The target is endoribonuclease YbeY from the Parcubacteria group.

Target sequence: MNSVKIQVEWNQSRLRGGQCLPHVFIQQMVDKTEQYIHGKGNKFVSVAFVSPKEIRRLNRDYRGKDVVTDVLSFPLHTDVLAGEVLICFEQARLQAQEQGHGIRKEIGILFVHGLLHIFGFDHETKQDRKKMFLLQTKILAQVGISWKDPFSDAEKTKKI

Starting minibinder: MTKFEEKKELVAELMQKASEGKVKGAADLISKIMRYIVGKQKGLPSEEATEEYLEELIEATEKFLQ

Folding the sequences together gives this model.
């Protein structure tokens, strides 16, 4: 079994106290994701929340899409800094309402997706998308999130 | 070693110390540094990749690491 340790700096300073995820829940998602990542040593991931205006600008600049999105992931592919995940709380809130579940569940879904992308899983091909979705579902179930790909692929097409 | 490479090591050191509870209140700085590193590696527009901004981030990081 490979032994990677993912260390996350979770910056939720833009959120109010009731909107923040508990650190124990964040750590559970990290621990379960680690089990499926090849490699060794400490890998650092930065997670932050950004405004709709800011994530729209970044989505335009990096992906050519001038619209608000829910999450952007930026792998760095270095020995130590694995990458950056940026989440738009306001968009996540809208999606949580649309899906009929709580905001913390939605943020958890987006975070696990972002982590998998940072560590080399993608959804460019149909087969890659299926593999990533199955893994994401398995990890989320292990932290108490029942999640299935809704019949819409729109969430997946918003990712890098 | 370039200044760009020094940033990666500084961020890793800051994150390591924050995870150990040896540094408090660095989350926003870490986010800013990561944005700079991503911008530089991906060829982002200059506002997040200027030398002046980098110097501010380095100075702030050194204060946290003292």
């Amino acid at each position: 079994m490979n032994s990677v340790k993912i260390q996350v700096e979770w910056n939720q300073s833009r959120l109010r106290g009731g909107q923040c995820l508990p650190h124990v829940f964040i750590q559970q998602m990290v621990d379960k994701t680690e089990q499926y990542i090849h490699g060794k040593g400490n890998k650092f991931v930065s997670v932050a929340f950004v405004s709709p205006k800011e994530i729209r600008r970044l989505n335009r600049d990096y992906r050519g899409k001038d619209v608000v999105t829910d999450v952007l992931s930026f792998p760095l592919h270095t020995d130590v800094l694995a990458g950056e995940v940026l989440i738009c709380f306001e968009q996540a809130r809208l999606q949580a309402q649309e899906q009929g579940h709580g905001i913390r569940k939605e943020i958890g879904i987006l975070f696990v997706h972002g982590l998998l992308h940072i560590f080399g899983f993608d959804h460019e091909t149909k087969q890659d998308r299926k593999k990533m979705f199955l893994l994401q579902t398995k990890i989320l179930a292990q932290v108490g999130i029942s999640w299935k790909d809704p019949f819409s692929d729109a969430e997946k097409t918003k990712k890098i | 070693m370039t200044k760009f490479e020094e940033k990666k090591e500084l961020v890793a050191e800051l994150m390591q110390k924050a995870s150990e509870g040896k540094v408090k209140g660095a989350a926003d700085l870490i986010s800013k540094i990561m944005r700079y590193i991503v911008g530089k590696q991906k060829g982002l527009p200059s506002e997040e990749a200027t030398e002046e901004y980098l110097e501010e981030l380095i100075e702030a990081t050194e204060k946290f690491l003292q």

Every structure and binding outcome here is a computational prediction, not a measurement.

We begin with A12I+A27I+S31F. The binder's Ala12 rests on the target's Phe44 and Val80, while its Ala27 and Ser31 hydrogen-bond to the target's Asn11, Ala27 through its backbone. The modeled complex suggests that these replacements greatly loosen binding. No reliable pose emerges. Crowding and the loss of the serine hydroxyl are plausible causes.

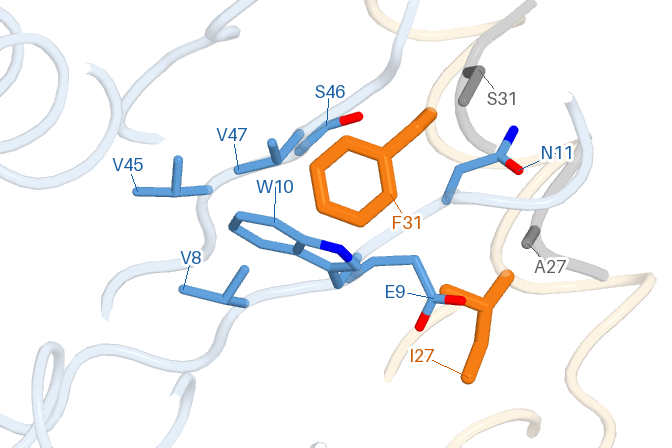
S31F and A27I are overlaid on the earlier pose near the target's Glu9, Trp10 and Asn11, with old side chains gray, new ones orange and target residues blue. Only one of the repeated predictions is pictured each time, with dashes for its possible hydrogen bonds; the text follows the consensus of the predictions, so the two can differ.

Next is I30L+P45S. The binder's Ile30, in helix 2, lies against the target's Glu9, and its loop residue Pro45 has no steady partner. Carrying this pair, the binder is predicted to interact far more weakly than the working design, our best so far. Its placement becomes uncertain, perhaps because leucine fits differently or the loop loses proline's stiffness.

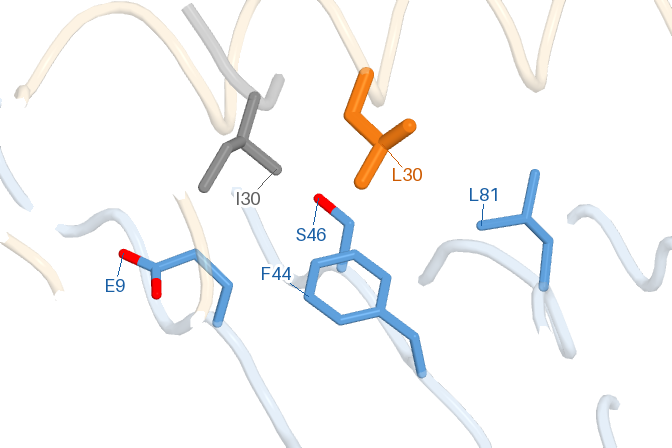
I30L is shown with the target's Glu9, Phe44, Ser46 and Leu81.

In V11I+R35E, the binder's Val11 grazes the target's Leu81, while its Arg35 forms a salt bridge with the target's Glu84 and leans on Leu86. The predicted outcome is a large loss, with no dependable pose. Charge reversal is the likely problem, since it would set one carboxylate against another.

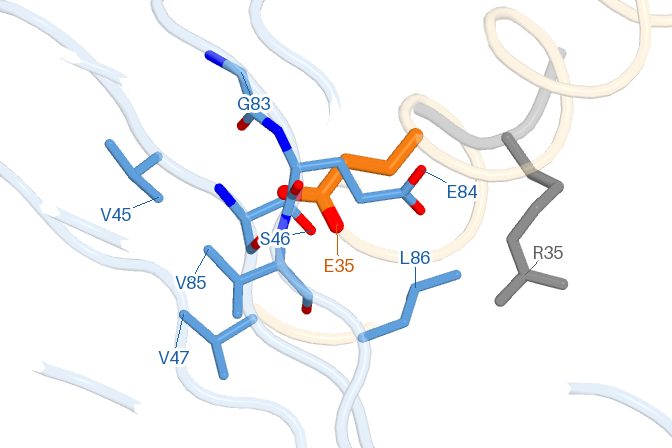
R35E is overlaid on the earlier pose near the target's Glu84 and Leu86.

K42I+L44W changes two binder residues that both touch the target's Tyr62. In summary, the prediction is a setback. Both new side chains still meet Tyr62, and other binder residues gain contacts with the target's Arg57 and Asp61, so the contacts do not explain the decline.

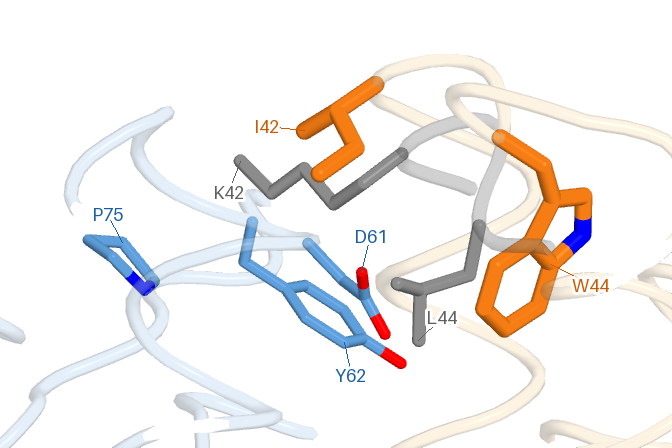
K42I and L44W are shown with the target's Asp61, Tyr62 and Pro75.

K42R+E47Q again replaces the binder's Lys42, beside the target's Tyr62, along with a loop glutamate that has no stable contact. The model suggests essentially unchanged binding. Arg42 adds the target's Phe74 and a hydrogen bond to the Pro75 backbone, while the binder's Ala12 leaves the target's Phe44. These shifts may cancel.

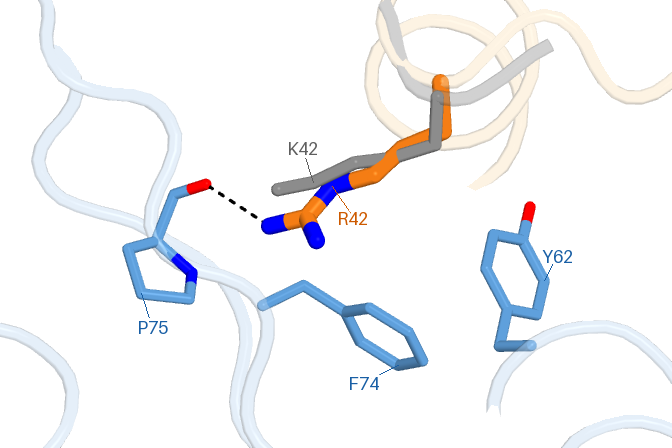
K42R is shown with the target's Tyr62, Phe74 and Pro75.

Now consider D28E+Q41K+E48S. The binder's Asp28 hydrogen-bonds to the target's Asn11 and Ser13, its Gln41 touches the target's Leu76 and bonds to that backbone, and its Glu48 has no regular partner. This variant's computed interaction is weaker than the working design's. Glu28 keeps both partners, but Lys41 lacks the backbone bond and Ala12 again leaves the target's Phe44. Either loss might contribute.

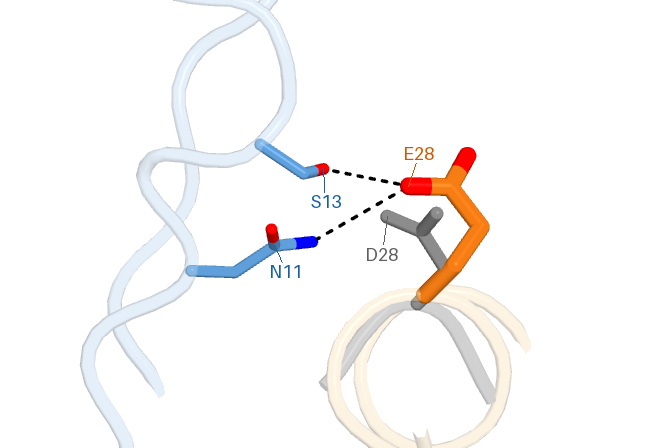
D28E is shown with the target's Asn11 and Ser13.

A27L+V38N alters the binder's Ala27, beside the target's Asn11, and its Val38, nestled against the target's Phe74, Leu76 and Glu84. The predicted result for engagement is a severe loss, and the pose is unresolved. A polar amide probably suits that largely greasy patch poorly, though the leucine may also be responsible.

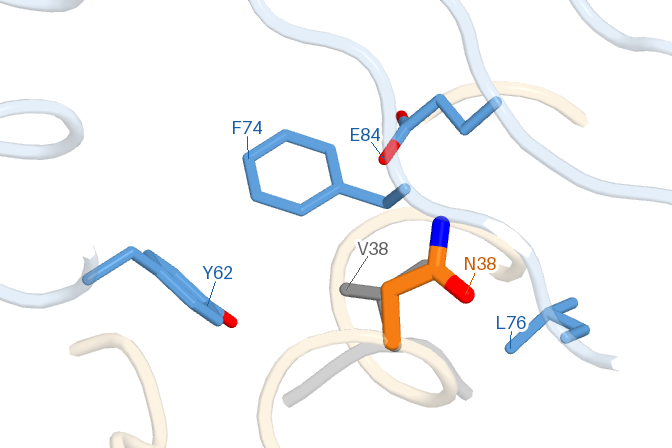
V38N is overlaid on the earlier pose among the target's Tyr62, Phe74, Leu76 and Glu84.

I30V+R35H shortens the binder side chains facing the target's Glu9 and Glu84, respectively. The computed verdict is a setback. Val30 still reaches Glu9, but His35 offers Glu84 a hydrogen bond in place of a salt bridge, and the binder's Val38 loses touch with Glu84. Histidine, usually uncharged, is probably a poor substitute here.

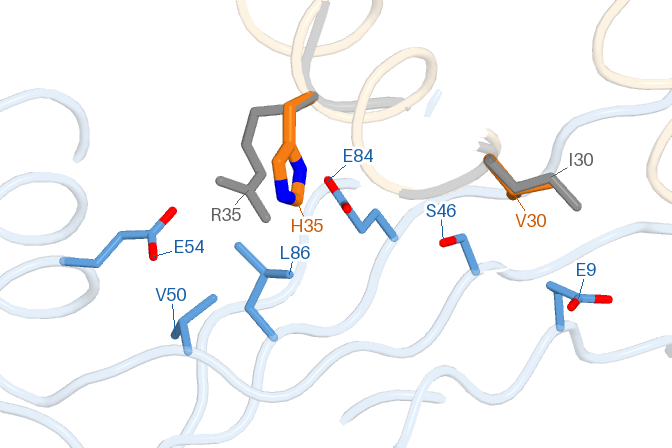
R35H and I30V are shown with the target's Glu9, Glu84 and Leu86.

With A27L+L44F, we change the binder's contacts at the target's Asn11 and Tyr62. The modeled complex points to much looser binding. The binder shifts: Phe44 of the binder still meets Tyr62, but Leu27 now lies on the target's Glu9, and neither it nor Asp28 bonds to Asn11. A branched hydrophobic residue may disrupt this polar site.

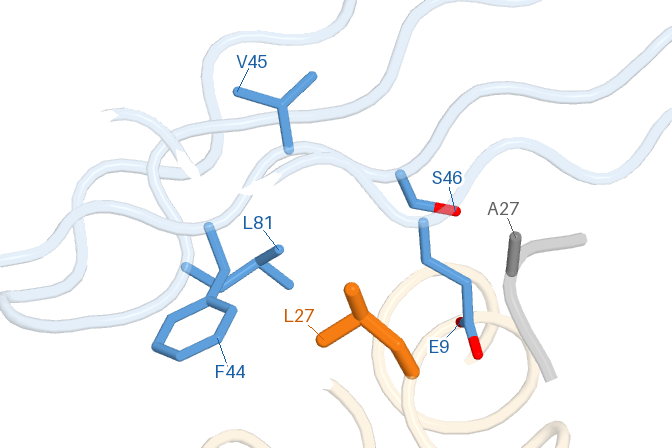
A27L is shown near the target's Glu9 and Phe44, with the old binder overlaid on the new pose.

K8E+A27K replaces the binder's Lys8, which lies on the target's Thr78 and Leu81, and Ala27 at the target's Asn11. The predicted interaction roughly matches that of the working design. Glu8 keeps its neighbors. Lys27 retains Asn11, forms a salt bridge with the target's Glu9 and bonds to the Trp10 backbone, so length alone seems no obstacle here. The binder's Gln41 loses its hydrogen bond, possibly offsetting these gains.

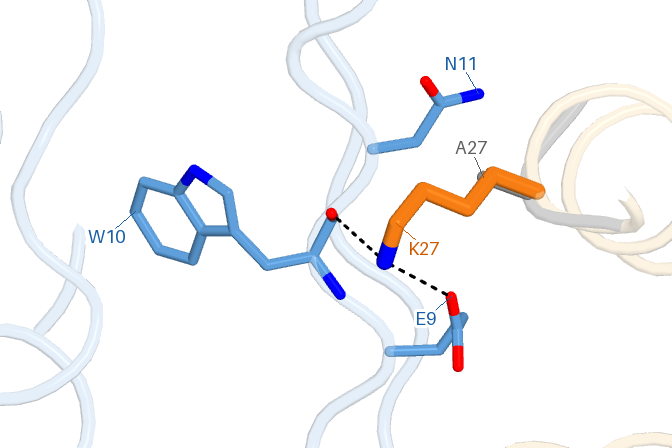
A27K is shown with the target's Glu9, Trp10 and Asn11.

A27K+I33G+K42Y involves the binder's Ala27 at the target's Asn11, its Lys42 at the target's Tyr62, and its Ile33, which has no steady target contact. The predicted outcome is an improvement, and this becomes the working design. Lys27 again engages the target's Glu9, Trp10 and Asn11. Tyr42 packs against the target's Tyr62, Phe74 and Pro75 and bonds to the Pro75 backbone, while the binder's Leu44 gains Asp61 and Phe74. A few contacts lapse, including the Gln41 hydrogen bond. A ring among rings plausibly helps, but no replacement can take sole credit.

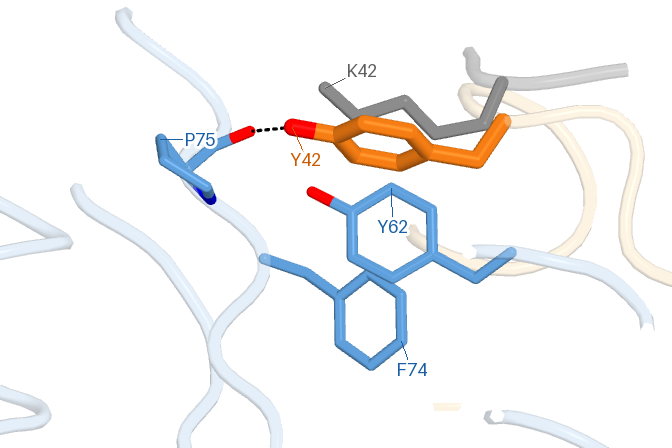
K42Y is shown with the target's Tyr62, Phe74 and Pro75.

From this new base comes D28E+R35N+Q41N. The binder's Asp28 bonds to the target's Asn11 and Ser13, and its Gln41 touches Leu76. Its Arg35 pairs with the target's Glu84 and lies along Leu58 and Leu86, close to the like-charged Arg57. Overall, the prediction is a major setback, with no trustworthy pose. Asn35 lacks arginine's reach and charge, which may be the main cost.

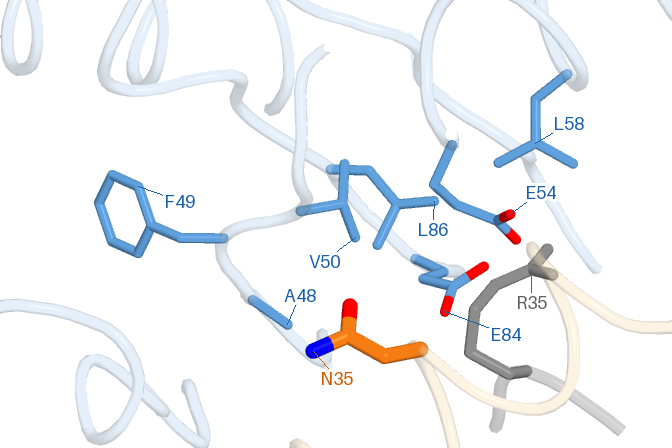
R35N is overlaid on the earlier pose near the target's Leu58, Glu84 and Leu86.

In M15G+P45Y, the binder's Met15, in helix 1, covers the target's Phe44 and Ser46, and its Pro45 backbone bonds to the target's Arg57. The model suggests looser binding. Gly15 only brushes Phe44, and Tyr45 scarcely meets Arg57. Lost packing, a lost hydrogen bond and a floppier helix could all matter.

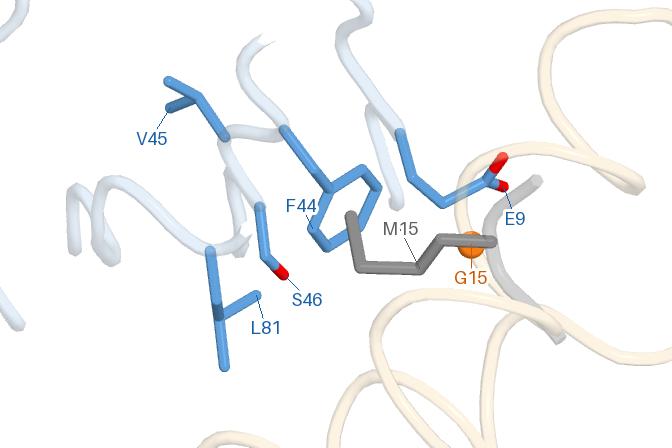
M15G is shown with the target's Phe44, Ser46 and Leu81.

S31T+L44I changes the binder's Ser31, bonded to the target's Asn11, and its Leu44, against the target's Asp61, Tyr62 and Phe74. The computed interaction is about as strong as the working design's. All those contacts persist, presumably because the hydroxyl and the aliphatic bulk are preserved.

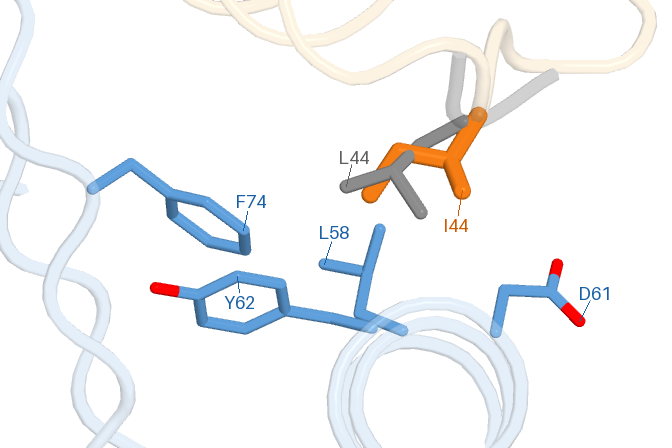
L44I is shown with the target's Leu58, Asp61, Tyr62 and Phe74.

R35K+S46K replaces the binder's Arg35, partner of the target's Glu84, and its Ser46, which grazes the target's Arg57. Engagement is predicted to suffer a large loss. The pose moves, neither lysine finds a steady partner, and helix 1 gives up several contacts. Positive charge alone may be insufficient at position 35, or Lys46 may be repelled by Arg57.

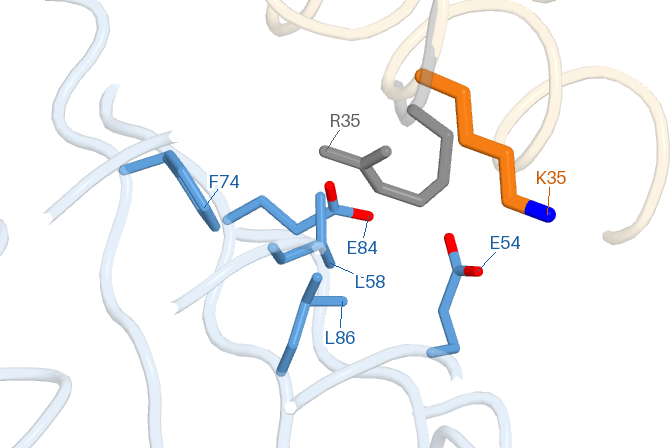
R35K is shown with the target's Leu58, Glu84 and Leu86.

In A18V+A49L, the binder's Ala18 only skims the target's Glu9, and its loop residue Ala49 makes no lasting contact. The computed verdict is an improvement, and the working design takes on both replacements. Val18 still just skims Glu9 and Leu49 has no steady partner, so the contacts leave the gain unexplained. Better packing within the binder is one possibility.

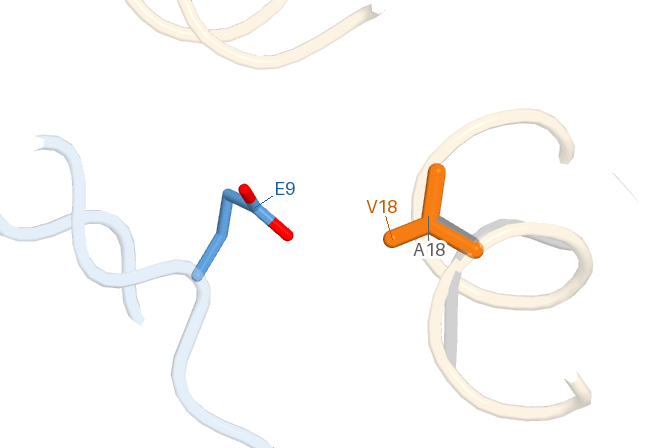
A18V is shown with the target's Glu9.

K40Y+E56R changes binder residues in helices 2 and 3, neither in steady contact with the target. The modeled complex suggests much looser binding. The new residues have no steady contact either, so any explanation is indirect, perhaps an altered fold or charge balance.

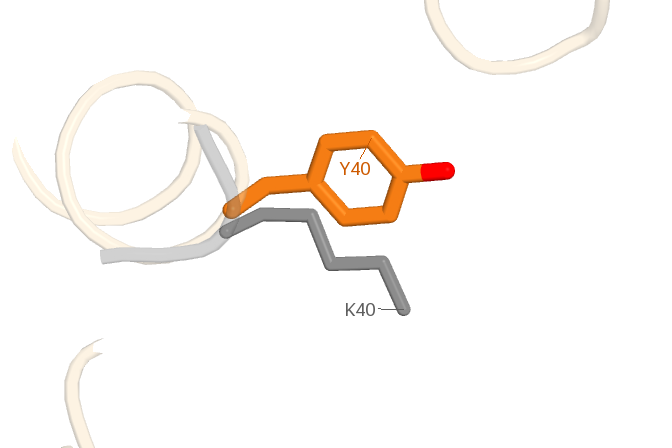
K40Y is shown with no target residue near enough to draw.

The best design overall therefore carries A18V+A27K+I33G+K42Y+A49L. It is predicted to bind far better than the starting design, with a confidently modeled interface.

Final sequence: MTKFEEKKELVAELMQKVSEGKVKGAKDLISKGMRYIVGKQYGLPSEELTEEYLEELIEATEKFLQ

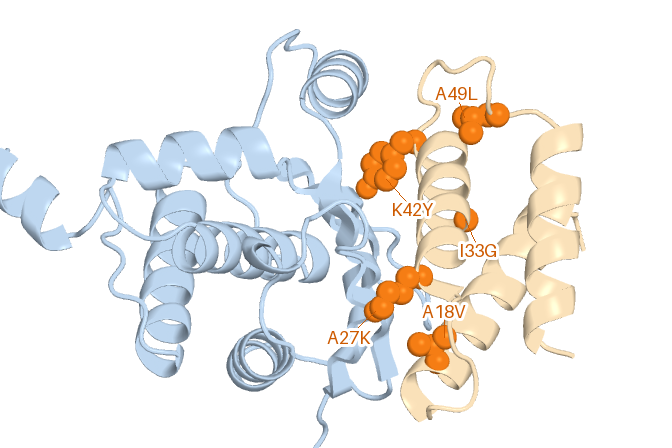
The final complex shows the target in pale blue, the binder in pale orange and the side chains that differ from the start as orange spheres.

So what does this target want? The predictions favor a binder whose helix 2 spans polar and hydrophobic sites. At the target's Glu9 to Ser13, they favor Lys27, Asp28 and a small hydroxyl residue at 31, with Ile30 alongside. They favor Arg35 opposite the target's Glu84, and nonpolar Met34, Ile37 and Val38 over the area around its Leu76 and Leu81. The target's Tyr62 and Phe74 suit Tyr42, with leucine or isoleucine at binder position 44. From helix 1, Met15 covers the target's Phe44, and Val11 and Ala12 meet its Leu81. Val18 and Leu49 are worth keeping together.

The predictions argue against replacing the binder's Arg35 or Pro45, and against branched hydrophobic residues at 27, a polar residue at 38, aromatic rings at 31 or 44, and glycine at 15. Because replacements were always made in groups, these preferences remain inferences, and even positions away from the target call for care.